Side-chain changes in a minibinder against a GIY-YIG domain-containing protein

The target was a GIY-YIG domain-containing protein from Gammaproteobacteria, possibly a single domain of it.

Target sequence: MTATPWFLYMVRTATGQLYTGISTDPARRLRQHQGELSGGAKALRGKGPLRLVYQQIMVNRVDASKAEYQLKQLSKAAKEQRISEQ

Starting binder sequence: MTREEIYAAANRESNRSLRIYNYALKRGEMSREEFRRRVALLARRMRRLGLPEIAEAVRMMGASLEAYN

In silico complex, binder last:
Amino acid sequence: MTATPWFLYMVRTATGQLYTGISTDPARRLRQHQGELSGGAKALRGKGPLRLVYQQIMVNRVDASKAEYQLKQLSKAAKEQRISEQ
Amino acid sequence: MTREEIYAAANRESNRSLRIYNYALKRGEMSREEFRRRVALLARRMRRLGLPEIAEAVRMMGASLEAYN
Repeated sequence: MTATPWFLYMVRTATGQLYTGISTDPARRLRQHQGELSGGAKALRGKGPLRLVYQQIMVNRVDASKAEYQLKQLSKAAKEQRISEQ
Repeated sequence: MTREEIYAAANRESNRSLRIYNYALKRGEMSREEFRRRVALLARRMRRLGLPEIAEAVRMMGASLEAYN
């Protein structure tokens, strides 16, 4: 049995840049990125306000990692298309 | 179906359903109350299928979509 759900997610910065990640708790991860909790990505420092704009439930961590890699290879326009379909 | 196949199908259904509910919520075609009800029913269905991990994922994603969308 899978013990913990994994999520693929994207965050949009104040200037409209996109950050892709995986997490077991995207809402908590967003708080880390916002500086409300420790451990946020250095690339997102000072880039707030941040918005969680994409989420997907993943079967497990391996599938989440594969999907993260594939999503990161997409152009910004392709990522924005995925977001608009949410 | 094998357990792996059942799990994968339920995961796909959950993602598709949540996307539909979220789209309707964002367009004002579904109230927040109805959104919560739909999410809760989906999570209960996953629990009844013996998929508590997916049920928890559904609950978590529903709350996040409502709060941080």

All structures and binding effects described here were predicted by computation, and none was measured.

1. The first step combined Y23→F in binder helix 1 with E53→P in helix 3. Y23 had grazed target Q86, and E53 had rested against target A3. Carrying both changes, the design was probably a far weaker binder than the starting baseline, which was retained. It could not be placed reliably on the target. Proline lacks a backbone NH and may have disturbed helix 3, although the two changes were not separated.

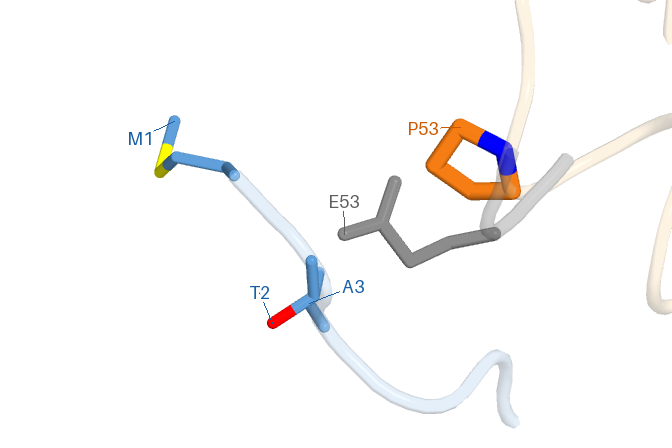
E53→P near target M1, T2 and A3, with the old side chain gray, the new one orange and target residues blue. The close-ups each come from a single predicted structure, whose polar contacts are dashed; the discussion ignores those that don't recur across predictions.

2. The change I54→L altered a helix 3 residue that had no lasting contact with the target. The prediction placed it above the baseline, and it was carried forward. L54 now lay against target I57. Leucine branches farther from the backbone than isoleucine, which probably let the same nonpolar bulk reach this hydrophobic side chain.

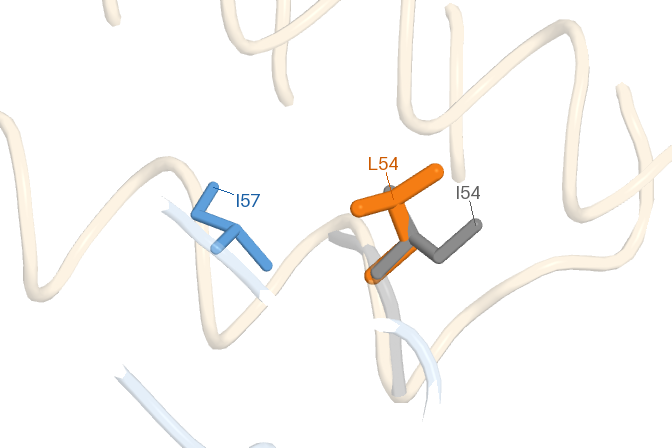
I54→L beside target I57.

3. Next came A8→R in helix 1 and Y68→Q in helix 3. A8 had only brushed target V59, while Y68 had covered target A27, L30 and L52. Bearing these substitutions, the binder was predicted to bind more strongly, and it became the baseline. R8 lay along target V59 and formed a salt bridge with target D63. Q68 kept only the L52 contact, and binder K26 lost a hydrogen bond to the backbone of target Q86. Arginine's long stem and charged tip plausibly suited a nonpolar patch beside an acid, but the gain belonged to the pair.

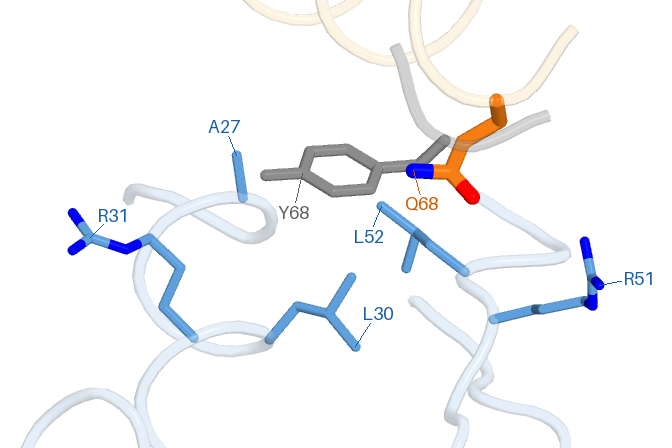
Y68→Q with target A27, L30, R31, R51 and L52.

4. Both Y7→T and N15→G fell in helix 1. Y7 had leaned on target V59, and N15 had touched target I57 and hydrogen-bonded to its backbone. The changes left the design a far weaker binder in the prediction, and were dropped. No dependable bound arrangement emerged. Glycine removed the bonding amide and tends to loosen helices, and threonine also suits helices poorly, so either could have contributed.

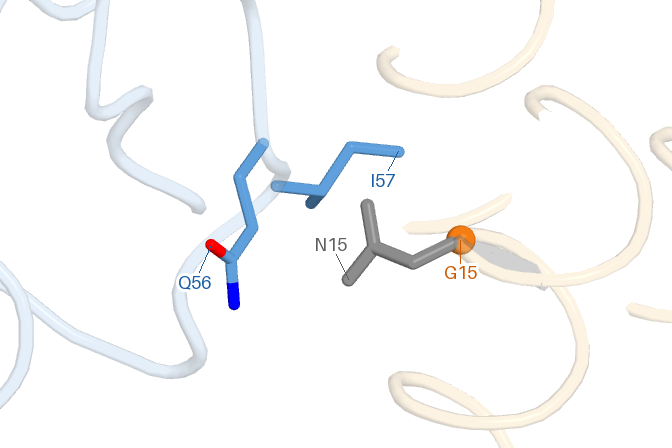
N15→G, overlaid on the baseline's pose, near target Q56 and I57.

5. The single change Y7→L replaced the helix 1 ring that lay against target V59. For this variant, the model expected binding to hold, and the baseline stayed. L7 still met V59, suggesting that this contact needed no aromatic ring.

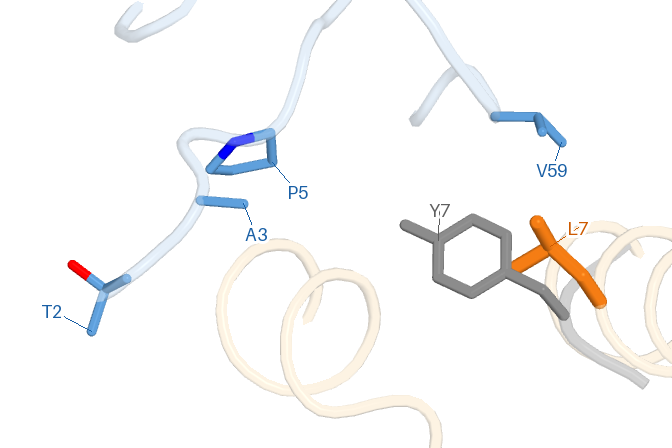
Y7→L with target T2, A3, P5 and V59.

6. In helix 3, E53→F accompanied L65→Y. In this baseline, E53 had hydrogen-bonded to target T2 and touched target P5, while L65 had scarcely reached target Q55. Per the model, the pair probably lowered affinity, and it was not kept. F53 contacted target T2, T4 and P5 without the hydrogen bond. Binder Y65 and K26 bonded to target Q86, which binder R19 no longer touched. The added contacts may not have repaid those lost, though the cause remained unclear.

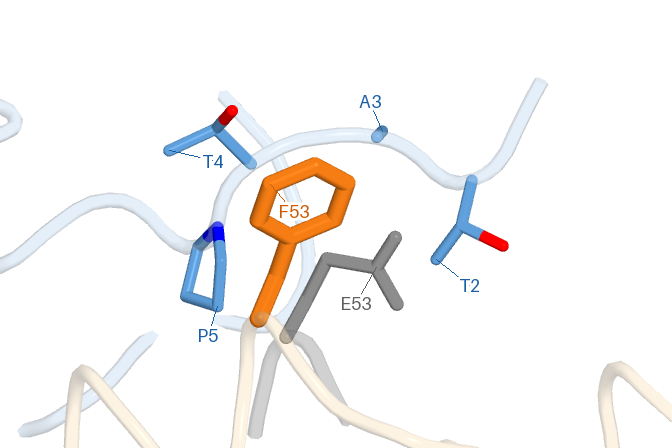
E53→F with target T2, A3, T4 and P5.

7. The change L65→N put an amide where the helix 3 leucine had skimmed target Q55. Carrying it, the design probably bound no differently from the baseline, which remained in place. N65 hydrogen-bonded to Q55, binder Y23 and K26 engaged target Q86, and the backbone of binder Q68 bonded to target R51. Such hydrogen bonds may merely have replaced bonds to water.

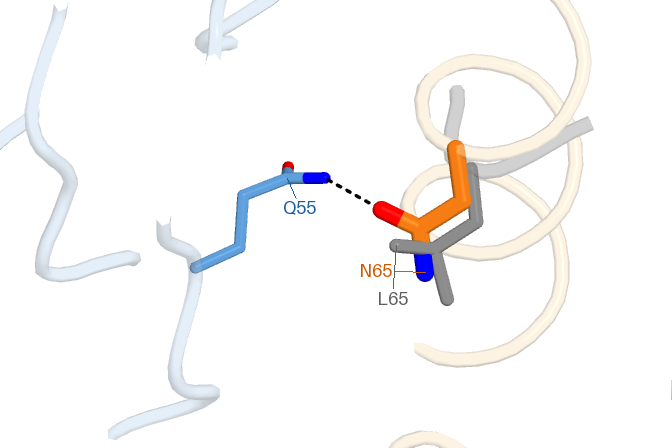
L65→N beside target Q55.

8. This step joined N11→L in helix 1 to M61→A in helix 3. N11 had contacted target I57 and V59 and bonded to the I57 backbone, while M61 had lain across target Q55 and I57. The prediction placed the pair below the baseline, and it was set aside. L11 touched target I57, M58 and V59 but lost the hydrogen bond. A61 met target F7 and bonded to Q55 through its backbone, while binder S64 lost its bond to Q55. Removing methionine's reach over the target strand was a plausible cost, though it was not isolated.

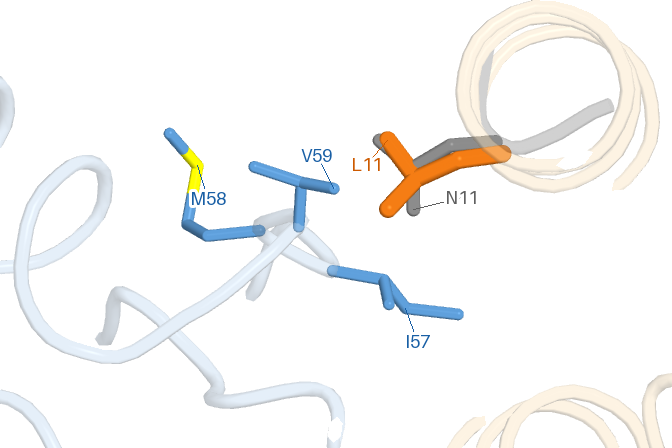
N11→L with target I57, M58 and V59.

9. The helix 3 changes L54→Y and Q68→M replaced residues resting on target I57 and L52, respectively. Bearing both, the binder was predicted to bind with about unchanged strength, so neither was adopted. Each kept its partner, with Y54 adding target P5 and M68 adding target V53. Binder Y7 gained contacts, while binder N15 stopped packing against I57. Both sites seemed to tolerate other side chains that preserved the existing packing.

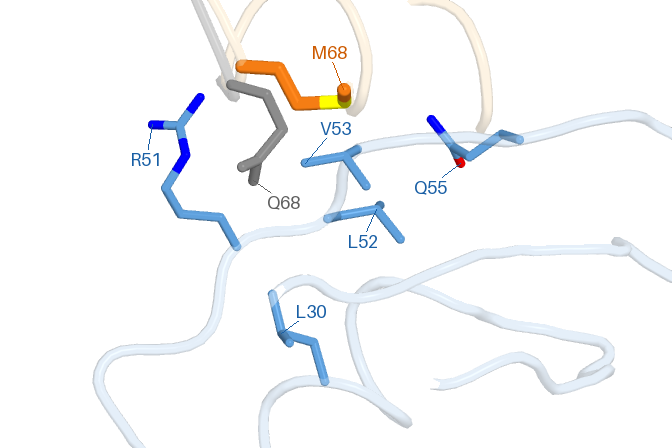
Q68→M with target L30, R51, L52, V53 and Q55.

10. In helix 1, Y23→I replaced a ring that had made only glancing contact with target Q86. It left the design an equally good binder by prediction, and the baseline stood. I23 settled against Q86, binder K26 bonded to that residue's backbone, and binder R19 met target E85. These contacts lay at the end of the target chain, where mobility may have limited their value.

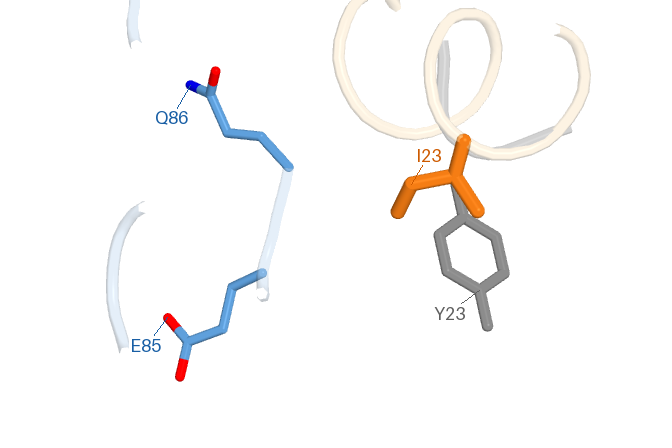
Y23→I near target E85 and Q86.

11. The changes A9→G in helix 1 and N69→Q at the binder's tail involved residues with no persistent target contact. For this pair, the model expected binding to stay level, and the baseline was kept. Neither new residue engaged the target, which probably explained the indifference, even though binder K26 again bonded to the backbone of target Q86.

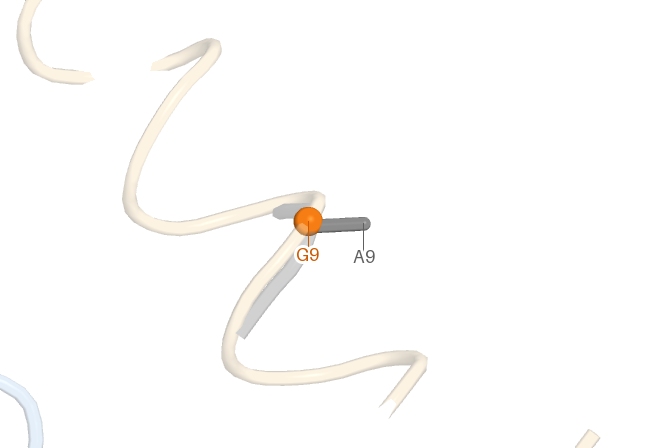
A9→G, with no target residue near enough to draw.

12. This step made N11→V and M61→Q. In helix 1, N11 had touched target I57 and V59 and bonded to the I57 backbone; in helix 3, M61 had covered target Q55 and I57. Per the model, the pair probably boosted affinity, and it became the baseline. V11 kept both packing partners without the hydrogen bond. Q61 preserved methionine's packing and bonded to both the side chain and the backbone of Q55. Binder Y7 and N22 also gained bonds to the target backbone, at V59 and Q86. The likely advantage was a joint one, with valine facing nonpolar residues and a long amide facing polar groups.

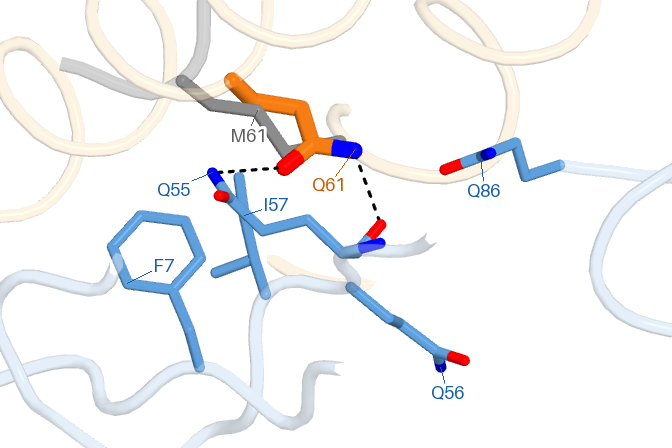
M61→Q with target F7, Q55, Q56, I57 and Q86.

13. Next, Y7→R in helix 1 was paired with S64→A in helix 3. Y7 by then touched target M1, A3 and V59 and bonded to the V59 backbone, whereas S64 only grazed target L52 and Q55. Carrying these changes, the binder was probably about as strong as the baseline, which stayed. R7 kept both V59 interactions and added a bond to the backbone of target T2, perhaps offsetting the lost ring contacts. A64 remained at the margin of the interface.

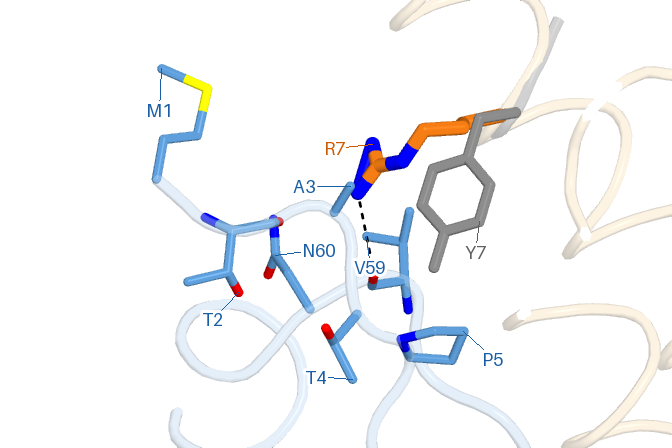
Y7→R among target residues including M1, T2, A3 and V59.

14. In helix 1, Y7→L was combined with K26→R. Y7 had contacted target M1, A3 and V59, including a bond to the V59 backbone, and K26 had bonded to the backbone of target S84. The prediction put this variant below the baseline, and it was discarded. L7 retained only the packing against V59, and R26 bonded to the backbone of target Q86 instead. Binder Q61 lost its bond to the target Q55 side chain and its contact with target I57, and binder L54 left target P5. Tyrosine had more contacts to lose than in step 5, which might explain the difference, but R26 could also have been responsible.

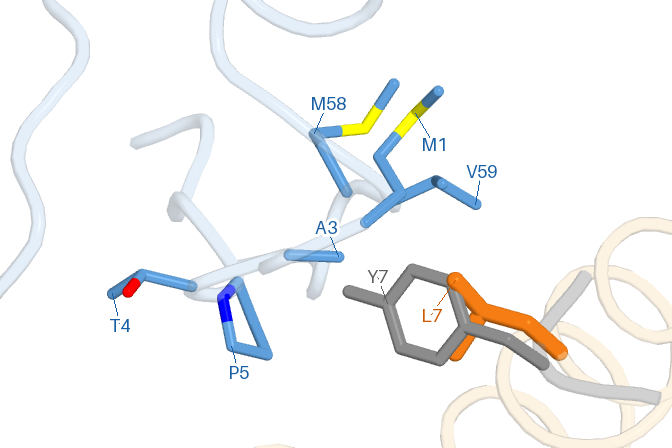
Y7→L among target residues including M1, A3, P5 and V59.

15. The change E4→R in helix 1 came with L51→F in a binder loop. E4 had rested on target M1, and L51 had brushed target A3. Bearing both substitutions, the binder was expected to bind about as strongly as before, and neither was retained. R4 hardly reached M1, and F51 still only brushed A3. The target's N-terminal loop apparently asked little of these two positions.

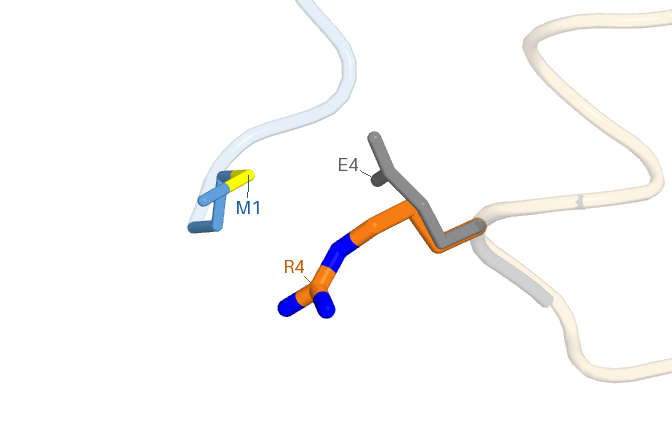
E4→R beside target M1.

16. Two helix 3 residues were shortened by E53→D and S64→G. E53 had lain against target P5, and S64 had skimmed target L52 and Q55. The changes left predicted binding about equal, so the baseline continued. D53 still reached P5, and G64 stayed marginally in touch with Q55. The shorter acid seemed sufficient, and the serine hydroxyl dispensable in this baseline.

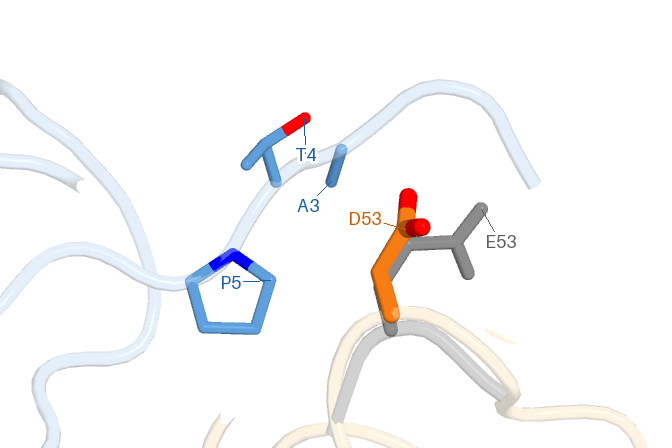
E53→D with target A3, T4 and P5.

17. The changes R3→M and N15→M placed methionines in helix 1. R3 had scarcely met target M1, while N15 had hydrogen-bonded to the backbone of target I57. For this pair, the model expected binding to fall, and it was rejected. M3 remained peripheral. M15 lay against target Q56 and I57 without the hydrogen bond, and binder V11 lost contact with I57. Together with step 4, this suggested that the strand backbone needed a polar partner here, although N15 was never changed alone.

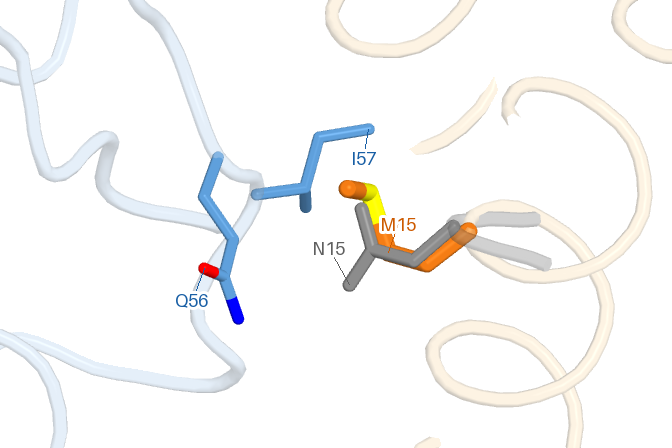
N15→M near target Q56 and I57.

18. The change A57→W enlarged a helix 3 residue that had nestled among target P5, F7 and I57. Per the model, it probably lowered affinity sharply, and the baseline was kept. W57 touched F7 and I57 and bonded to target Q55, but neither it nor binder E53 reached P5. Binder Y7 also lost its contact with target A3 and its bond to target V59. The indole was probably too large for a space that fitted a methyl group, and so displaced other parts of the interface.

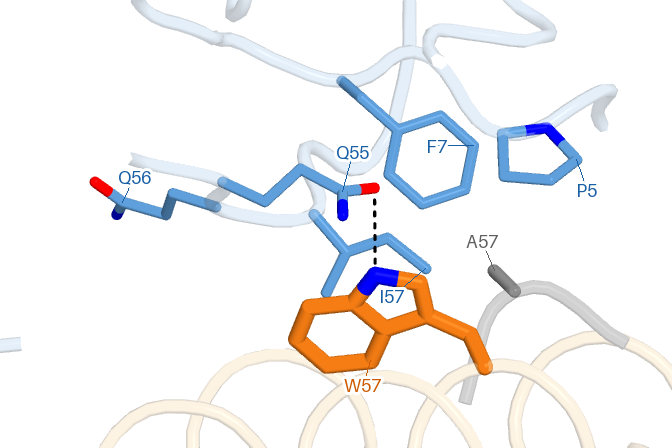
A57→W with target P5, F7, Q55, Q56 and I57.

The best design overall was the baseline from step 12, which carried A8→R, N11→V, I54→L, M61→Q and Y68→Q. It was predicted to bind far better than the start, with a confidently modelled interface.

Its sequence was: MTREEIYRAAVRESNRSLRIYNYALKRGEMSREEFRRRVALLARRMRRLGLPELAEAVRMQGASLEAQN

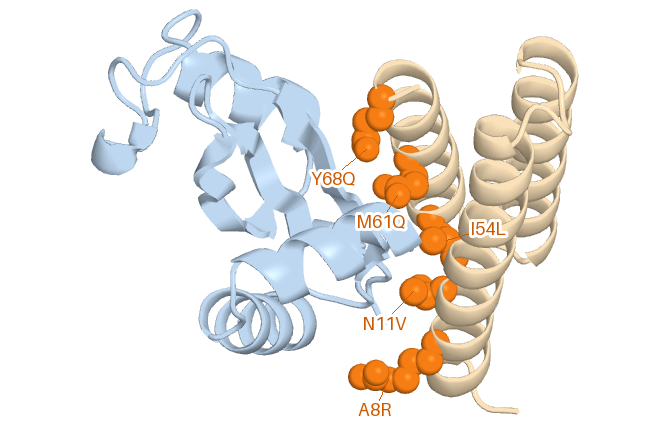
The whole final complex, with the target pale blue, the binder pale orange and the side chains that differ from the start as orange spheres.

The predictions favored a binder whose helices 1 and 3 gripped the target from Q55 to V59, along with nearby target P5 and F7. Nonpolar packing came from a small alanine at binder position 57, leucine at 54 and valine at 11. Around these, the favored binder had an asparagine at 15 bonding to the target I57 backbone, a glutamine at 61 bonding to target Q55, and an arginine at 8 pairing with target D63. Binder position 7 was served by tyrosine or arginine, each able both to touch target V59 and to bond to its backbone. Of the retained changes, only I54→L showed its benefit alone.

The predictions argued most directly against bulk at binder position 57. Paired changes also cautioned against losing the amide at 15, cutting 61 back to alanine, or placing proline at 53. Extra contacts with the two ends of the target chain generally brought no predicted gain by themselves.